# Nanobody variants against 7,8-dihydroneopterin aldolase

The starting design was a 122-residue nanobody that sat on a mostly helical surface of its target, 7,8-dihydroneopterin aldolase. All structures and binding changes described here were computed, and none was observed experimentally.

Target sequence: MPTRRIFISGLALDARIGILEHERRATQPLHIDAEFDIDIMRNVDDHDIHSVLDYRRLREAIVEECTQAHVNLIETLTEQVAARLLADFDEIRSLRLRISKPMAFSDCAAVGVEIQISR

Starting design: EVQLVESGGGLVQPGRSLTLSCAASGFTIDKYGMGWYRQAPGKQRELVAAIILFVTNYADSVKGRFTISRDNAKNSIYLQMNSLRPEDTALYYCALSRRNLSFLPESNVDYWGQGTQVTVSS

Predicted structure:
Amino acid sequence: MPTRRIFISGLALDARIGILEHERRATQPLHIDAEFDIDIMRNVDDHDIHSVLDYRRLREAIVEECTQAHVNLIETLTEQVAARLLADFDEIRSLRLRISKPMAFSDCAAVGVEIQISR
Amino acid sequence: EVQLVESGGGLVQPGRSLTLSCAASGFTIDKYGMGWYRQAPGKQRELVAAIILFVTNYADSVKGRFTISRDNAKNSIYLQMNSLRPEDTALYYCALSRRNLSFLPESNVDYWGQGTQVTVSS
Repeated sequence: MPTRRIFISGLALDARIGILEHERRATQPLHIDAEFDIDIMRNVDDHDIHSVLDYRRLREAIVEECTQAHVNLIETLTEQVAARLLADFDEIRSLRLRISKPMAFSDCAAVGVEIQISR
Repeated sequence: EVQLVESGGGLVQPGRSLTLSCAASGFTIDKYGMGWYRQAPGKQRELVAAIILFVTNYADSVKGRFTISRDNAKNSIYLQMNSLRPEDTALYYCALSRRNLSFLPESNVDYWGQGTQVTVSS
């Protein structure tokens, strides 16, 4: 079955995340990478944006989840974002989602969590 | 016609447990954000617990004592309330949102139940 992959790469945002005292008092940068596998089940209509899954809605959902409240563990945030995406978008057959802290260690480019969920 | 019907409230002694139920009709809840809010006399309504798919969230004041769950076959959610305290006394509302934010903000709630009273006192 052919599939289309929509991707969001390097989405940067500031979030309140972490258990450390300085993390509780301020935001820090997060980087989000996501891939969405969608079954190609309908014709794309060049004159109808509704014939495709709108990546602006995907981005908006990610941003809303990451910025609505303080979250202690990046694992928790990653699951919250994944659940939101799967709940809002029935079209997603599978999701790979990575959330990274680029400022966590001076000797790493980033550390983070990645999950893969299929329907 | 969407309806949310709460049950299970009552008067209990501190330290005891209650289970609240919310049965939904006119709407299949399986993929939508649902949760419990409460309002104590003289206070603002506050989120207690929310559930969406495999994710649950709790107010700090109830973490470790309360558990939200969902039974899709019964189109219902539940709130297991253990180790009840007098400060848990409130009117408890079932809430449903089609916008699926993990903390179920009050502004996103599309449907409310009538509420069920929980009173914790000696």

Numbering runs sequentially along each chain, without an antibody scheme. In the binder, CDR2 laid Ile52, Leu53, Phe54 and Val55 over a patch around target Ala83 and Ala87. CDR3 added polar contacts to target Glu64, Glu65 and Asp88, while Lys31 of CDR1 formed a salt bridge with target Asp90. Each mutant was built on and compared with the working design, the best sequence up to that point.

## p.Ile52Leu

Binder Ile52 rested against target Ala87. Substituting leucine was predicted to make the nanobody bind better, and this mutant became the working design. Leu52 reached target Ala83 and Arg84 as well as Ala87, although binder Val55 lost touch with target Gln80. Moving the branch point away from the backbone probably let the side chain cover more of the helix.

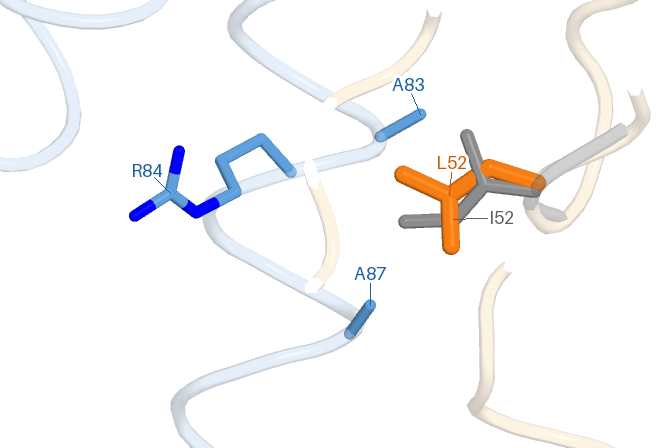
p.Ile52Leu beside target Ala83, Arg84 and Ala87, with the old side chain gray, the new one orange and target residues blue. The close-ups each come from a single predicted structure, whose polar contacts are dashed; the text counts only contacts that most of the models share.

## p.Leu53Tyr

Binder Leu53 nestled among target Ala83, Leu86 and Ala87. The predicted outcome of p.Leu53Tyr was a large loss of binding. Tyr53 kept Leu86 and hydrogen-bonded to target Arg119 but left both alanines, suggesting that a polar bond could not replace close aliphatic packing.

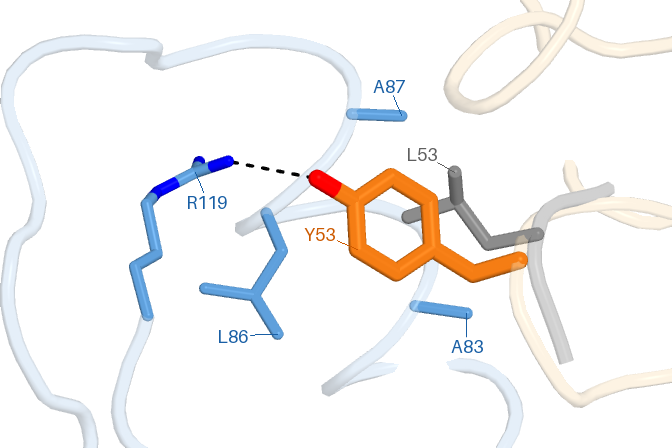
p.Leu53Tyr with target Ala83, Leu86, Ala87 and Arg119.

## p.Asn100Arg

In CDR3, Asn100 touched target Ala87 and hydrogen-bonded to Asp88. The modelled complex with the p.Asn100Arg mutant held together far less tightly than that of the working design. No reliable pose emerged, so contacts could not explain the loss.

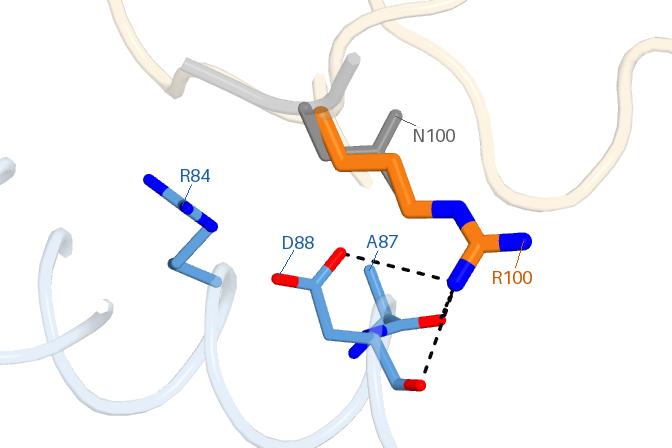
p.Asn100Arg with target Arg84, Ala87 and Asp88.

## p.Leu53His

Histidine replaced the CDR2 leucine that contacted target Ala83, Leu86 and Ala87. Bearing this substitution, the binder was expected to bind much less strongly. His53 retained Ala83 and Leu86 but lost Ala87, while binder Asn100 gained a backbone hydrogen bond to target Arg84. The polar ring probably suited this nonpolar patch poorly.

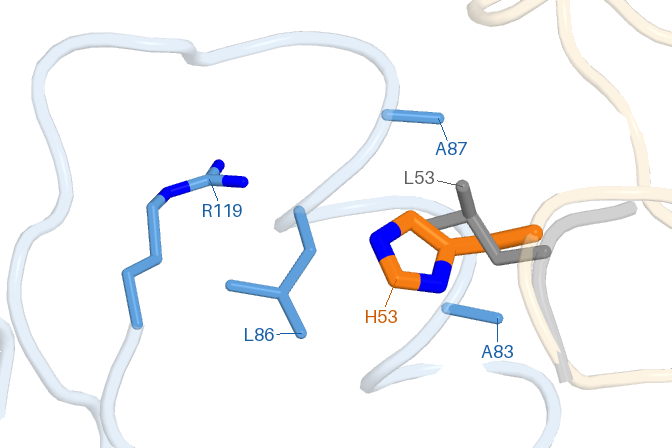
p.Leu53His with target Ala83, Leu86, Ala87 and Arg119.

## p.Arg99Tyr

Arg99 of CDR3 formed a salt bridge with target Glu64 but lay near the target's positive Arg84. Tyrosine made no real difference to predicted binding and was not kept. Tyr99 leaned on Glu64 and hydrogen-bonded to it, while binder Asn100 lost target Ala87. Relief from charge repulsion may have offset the missing salt bridge.

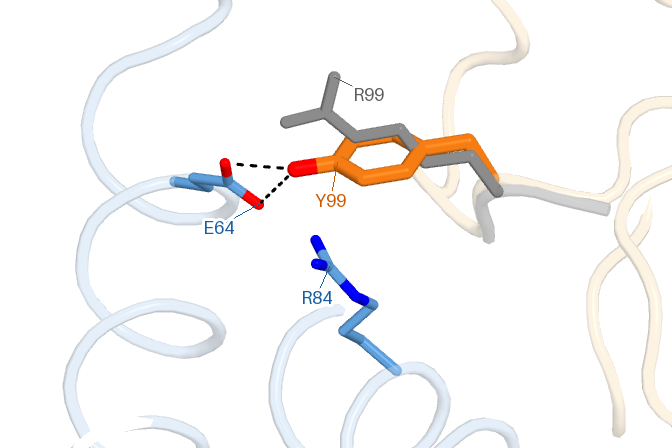
p.Arg99Tyr with target Glu64 and Arg84.

## p.Asn57Gln

Asn57 of CDR2 hydrogen-bonded to target Gln80. The computed result of lengthening it to glutamine was a large loss of binding. The mutant could not be placed with confidence. Because both residues carry an amide, side-chain length may have mattered.

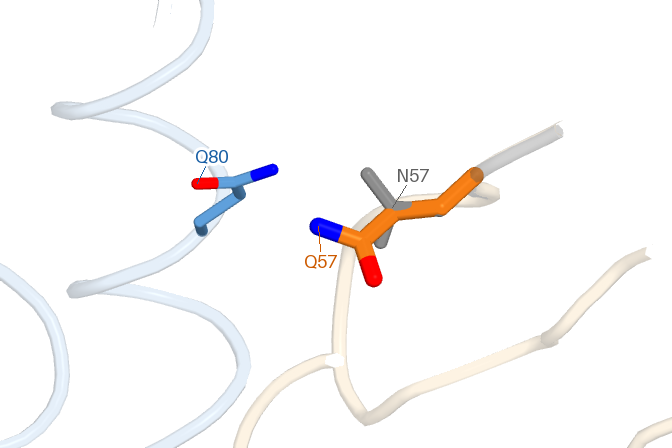
p.Asn57Gln laid onto the earlier design's pose, with target Gln80.

## p.Asn100Trp

Tryptophan replaced the binder asparagine that met target Ala87 and Asp88. The resulting complex was predicted to be far weaker than that of the working design. Its geometry was uncertain, but a bulky indole would plausibly struggle to fit where a small amide had been.

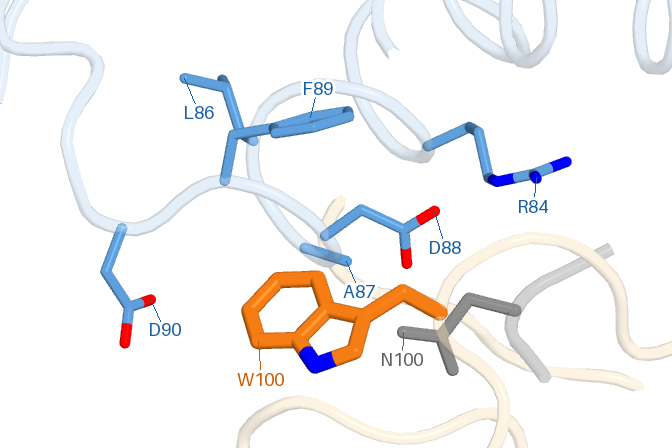
p.Asn100Trp laid onto the earlier design's pose, with target Arg84 and Leu86 through Asp90.

## p.Asn100Arg/p.Phe103Leu

Binder Asn100 contacted target Ala87 and Asp88, and binder Phe103 covered Gln68 and Ala69 in a target loop. With both substitutions, the nanobody was predicted to bind far less strongly. No dependable pose was found. Arg100 had been very damaging alone, so the mutant revealed little about Leu103.

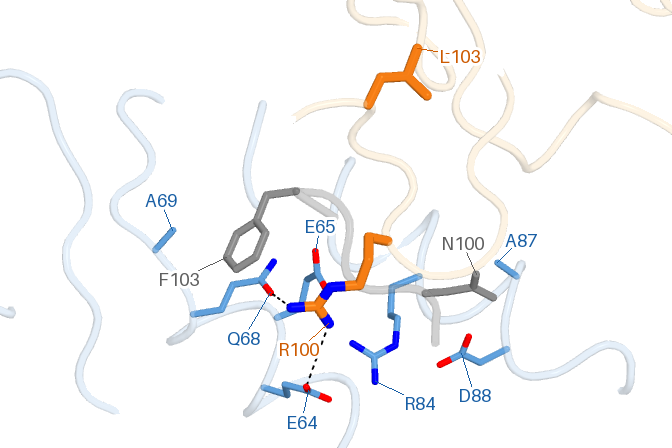
p.Asn100Arg/p.Phe103Leu with target residues including Gln68, Ala69, Ala87 and Asp88.

## p.Leu101Ser

Leu101 of CDR3 lay against target Glu64 and Gln68. Serine made the binder bind better in the prediction, and it joined Leu52 in the working design. Ser101 hydrogen-bonded to Gln68, so a small hydroxyl probably matched these polar neighbors better than a hydrocarbon did.

Shifts elsewhere may also have contributed. Binder Phe54 gained target Leu86, binder Phe103 reached target Gln80, and binder Asn100 traded its contact with target Ala87 for a backbone hydrogen bond to Arg84. Binder Leu52 lost target Ala83.

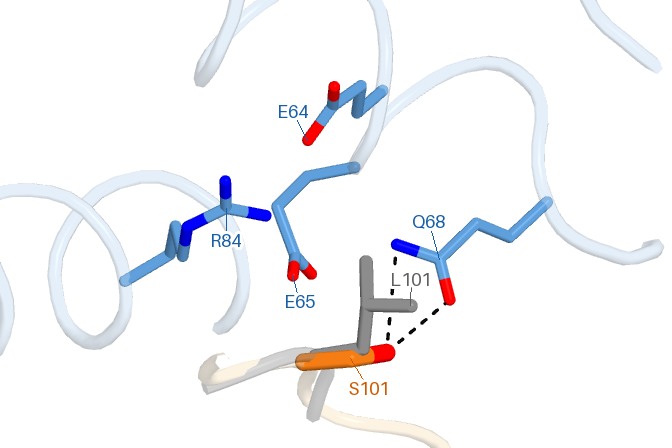
p.Leu101Ser with target Glu64, Glu65, Gln68 and Arg84.

## p.Phe54Leu

Phe54 of CDR2 spanned target Glu79, Ala82, Ala83 and Leu86 on the helix and Ile117 on a strand. The predicted outcome of p.Phe54Leu was a steep drop in binding. Leu54 made no lasting contact with the target, and binder Phe103 lost target Gln80. Leucine apparently lacked the reach and broad face of the ring.

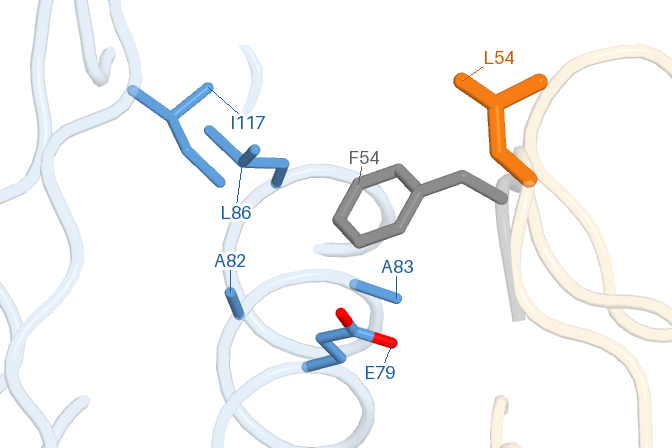
p.Phe54Leu with target Glu79, Ala82, Ala83, Leu86 and Ile117.

## p.Arg99Lys/p.Phe103Ile

By this stage binder Arg99 had no stable partner on the target, while Phe103 touched target Gln68, Ala69 and Gln80. The modelled complex with the double mutant was tighter, and both substitutions entered the working design.

Lys99 formed a salt bridge with target Glu64, despite lying near Arg84. Ile103 retained only Gln68, to which binder Ser102 gained a hydrogen bond. Renewed charge pairing or a smaller side chain beside the target loop could have helped, but neither substitution was tested alone.

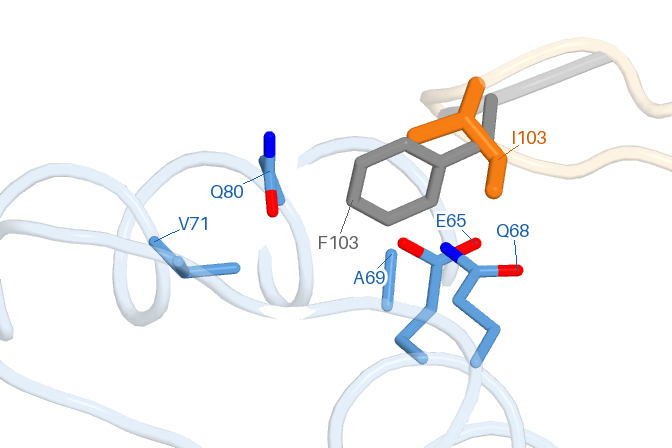
p.Phe103Ile with target Glu65, Gln68, Ala69, Val71 and Gln80.

## p.Leu53Phe

Binder Leu53 still sat against target Ala83, Leu86 and Ala87. Carrying phenylalanine there, the binder was expected to bind less strongly. Phe53 kept the same partners, but neighboring Phe54 lost Leu86. The ring may have crowded its neighbor, while its nonpolar character may explain why the penalty was milder than with tyrosine or histidine.

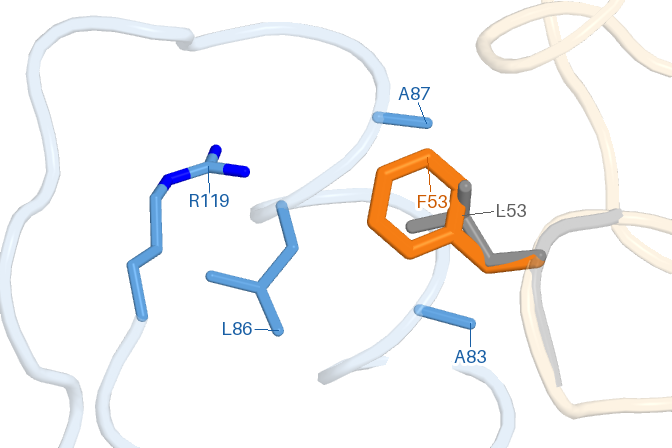
p.Leu53Phe with target Ala83, Leu86, Ala87 and Arg119.

## p.Asn100Arg/p.Ser102Pro

Binder Asn100 hydrogen-bonded to target Arg84 and Asp88, while binder Ser102 bonded to target Glu65 and Gln68 and touched Gq80's position on the helix. Together the substitutions made predicted binding far worse, leaving the pose unresolved. Proline lacks serine's hydroxyl and backbone NH, but Arg100 alone could have accounted for the loss.

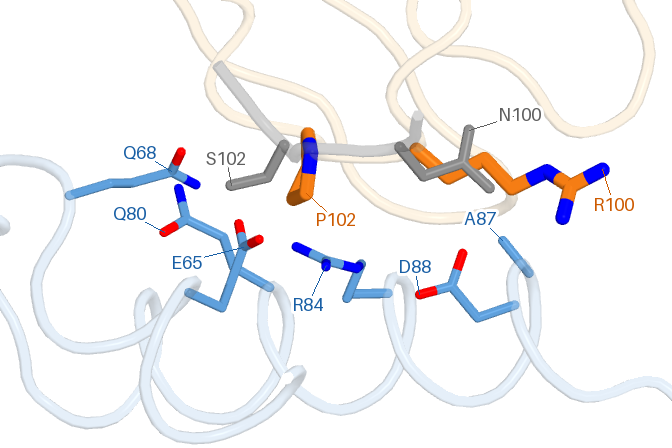
p.Asn100Arg/p.Ser102Pro with target Glu65, Gln68, Gln80, Arg84, Ala87 and Asp88.

## p.Leu53Val/p.Asn100Arg

Binder Leu53 contacted target Ala83, Leu86 and Ala87, and binder Asn100 held target Arg84 and Asp88. The computed outcome of replacing both was a large loss of binding, with no trustworthy placement. Valine may have been too short, but its effect could not be separated from that of Arg100.

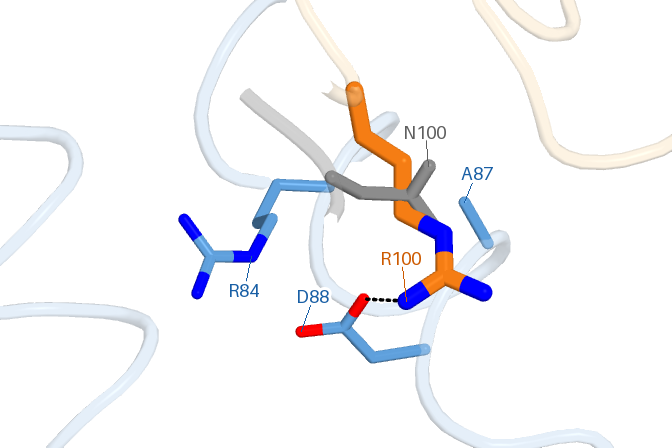
p.Asn100Arg in the double mutant, with target Arg84, Ala87 and Asp88.

## p.Asn100His

Binder Asn100 had a backbone hydrogen bond to target Arg84 and a hydrogen bond to Asp88. The complex with the histidine mutant was predicted to be much looser than that of the working design. His100 still bonded to Asp88 and pressed against it and Ala87, but lost Arg84.

Elsewhere, binder Leu52 exchanged target Arg84 and Ala87 for Ala83, binder Phe54 lost target Leu86, and binder Lys31 gained target Ala87. The larger side chain probably unsettled the seating of CDR2.

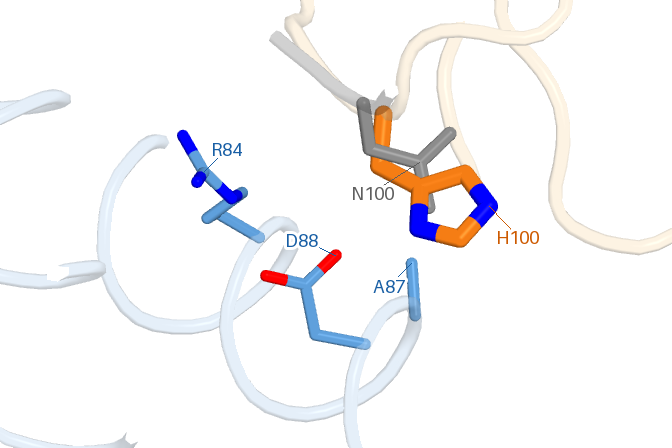
p.Asn100His with target Arg84, Ala87 and Asp88.

## p.Ile52Leu/p.Arg99Lys/p.Leu101Ser/p.Phe103Ile

The best design overall carried these four substitutions. It was predicted to bind far better than the start, with a confidently modelled interface.

Final design: EVQLVESGGGLVQPGRSLTLSCAASGFTIDKYGMGWYRQAPGKQRELVAAILLFVTNYADSVKGRFTISRDNAKNSIYLQMNSLRPEDTALYYCALSRKNSSILPESNVDYWGQGTQVTVSS

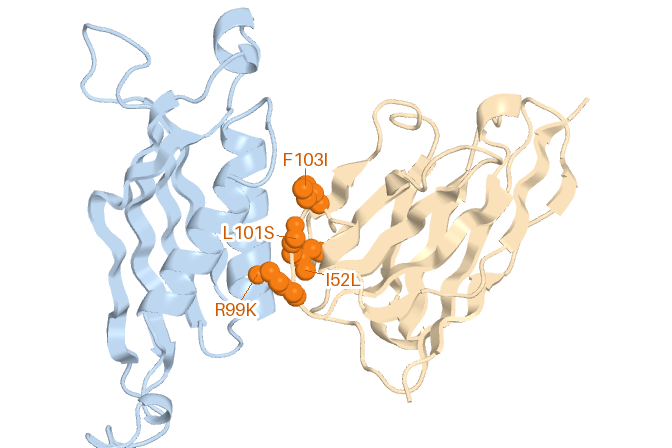
The final complex, with the target pale blue, the binder pale orange and side chains that differ from the start as orange spheres.

The predictions favored a hydrophobic CDR2 against the target helix: leucines at binder positions 52 and 53 and phenylalanine at 54, alongside Val55. In CDR3 they favored small hydrogen-bonding residues, with Asn100 facing target Arg84 and Asp88, Ser101 facing target Gln68, and Ser102 facing target Glu65 and Gln68. Binder Lys99 and Ile103 were favored as a pair, and the unvaried Lys31 kept its salt bridge to target Asp90.

They disfavored rings at binder position 53, leucine at 54 and larger residues at 100. Glutamine at 57 was also disfavored, although Asn57 was not among the final contacts.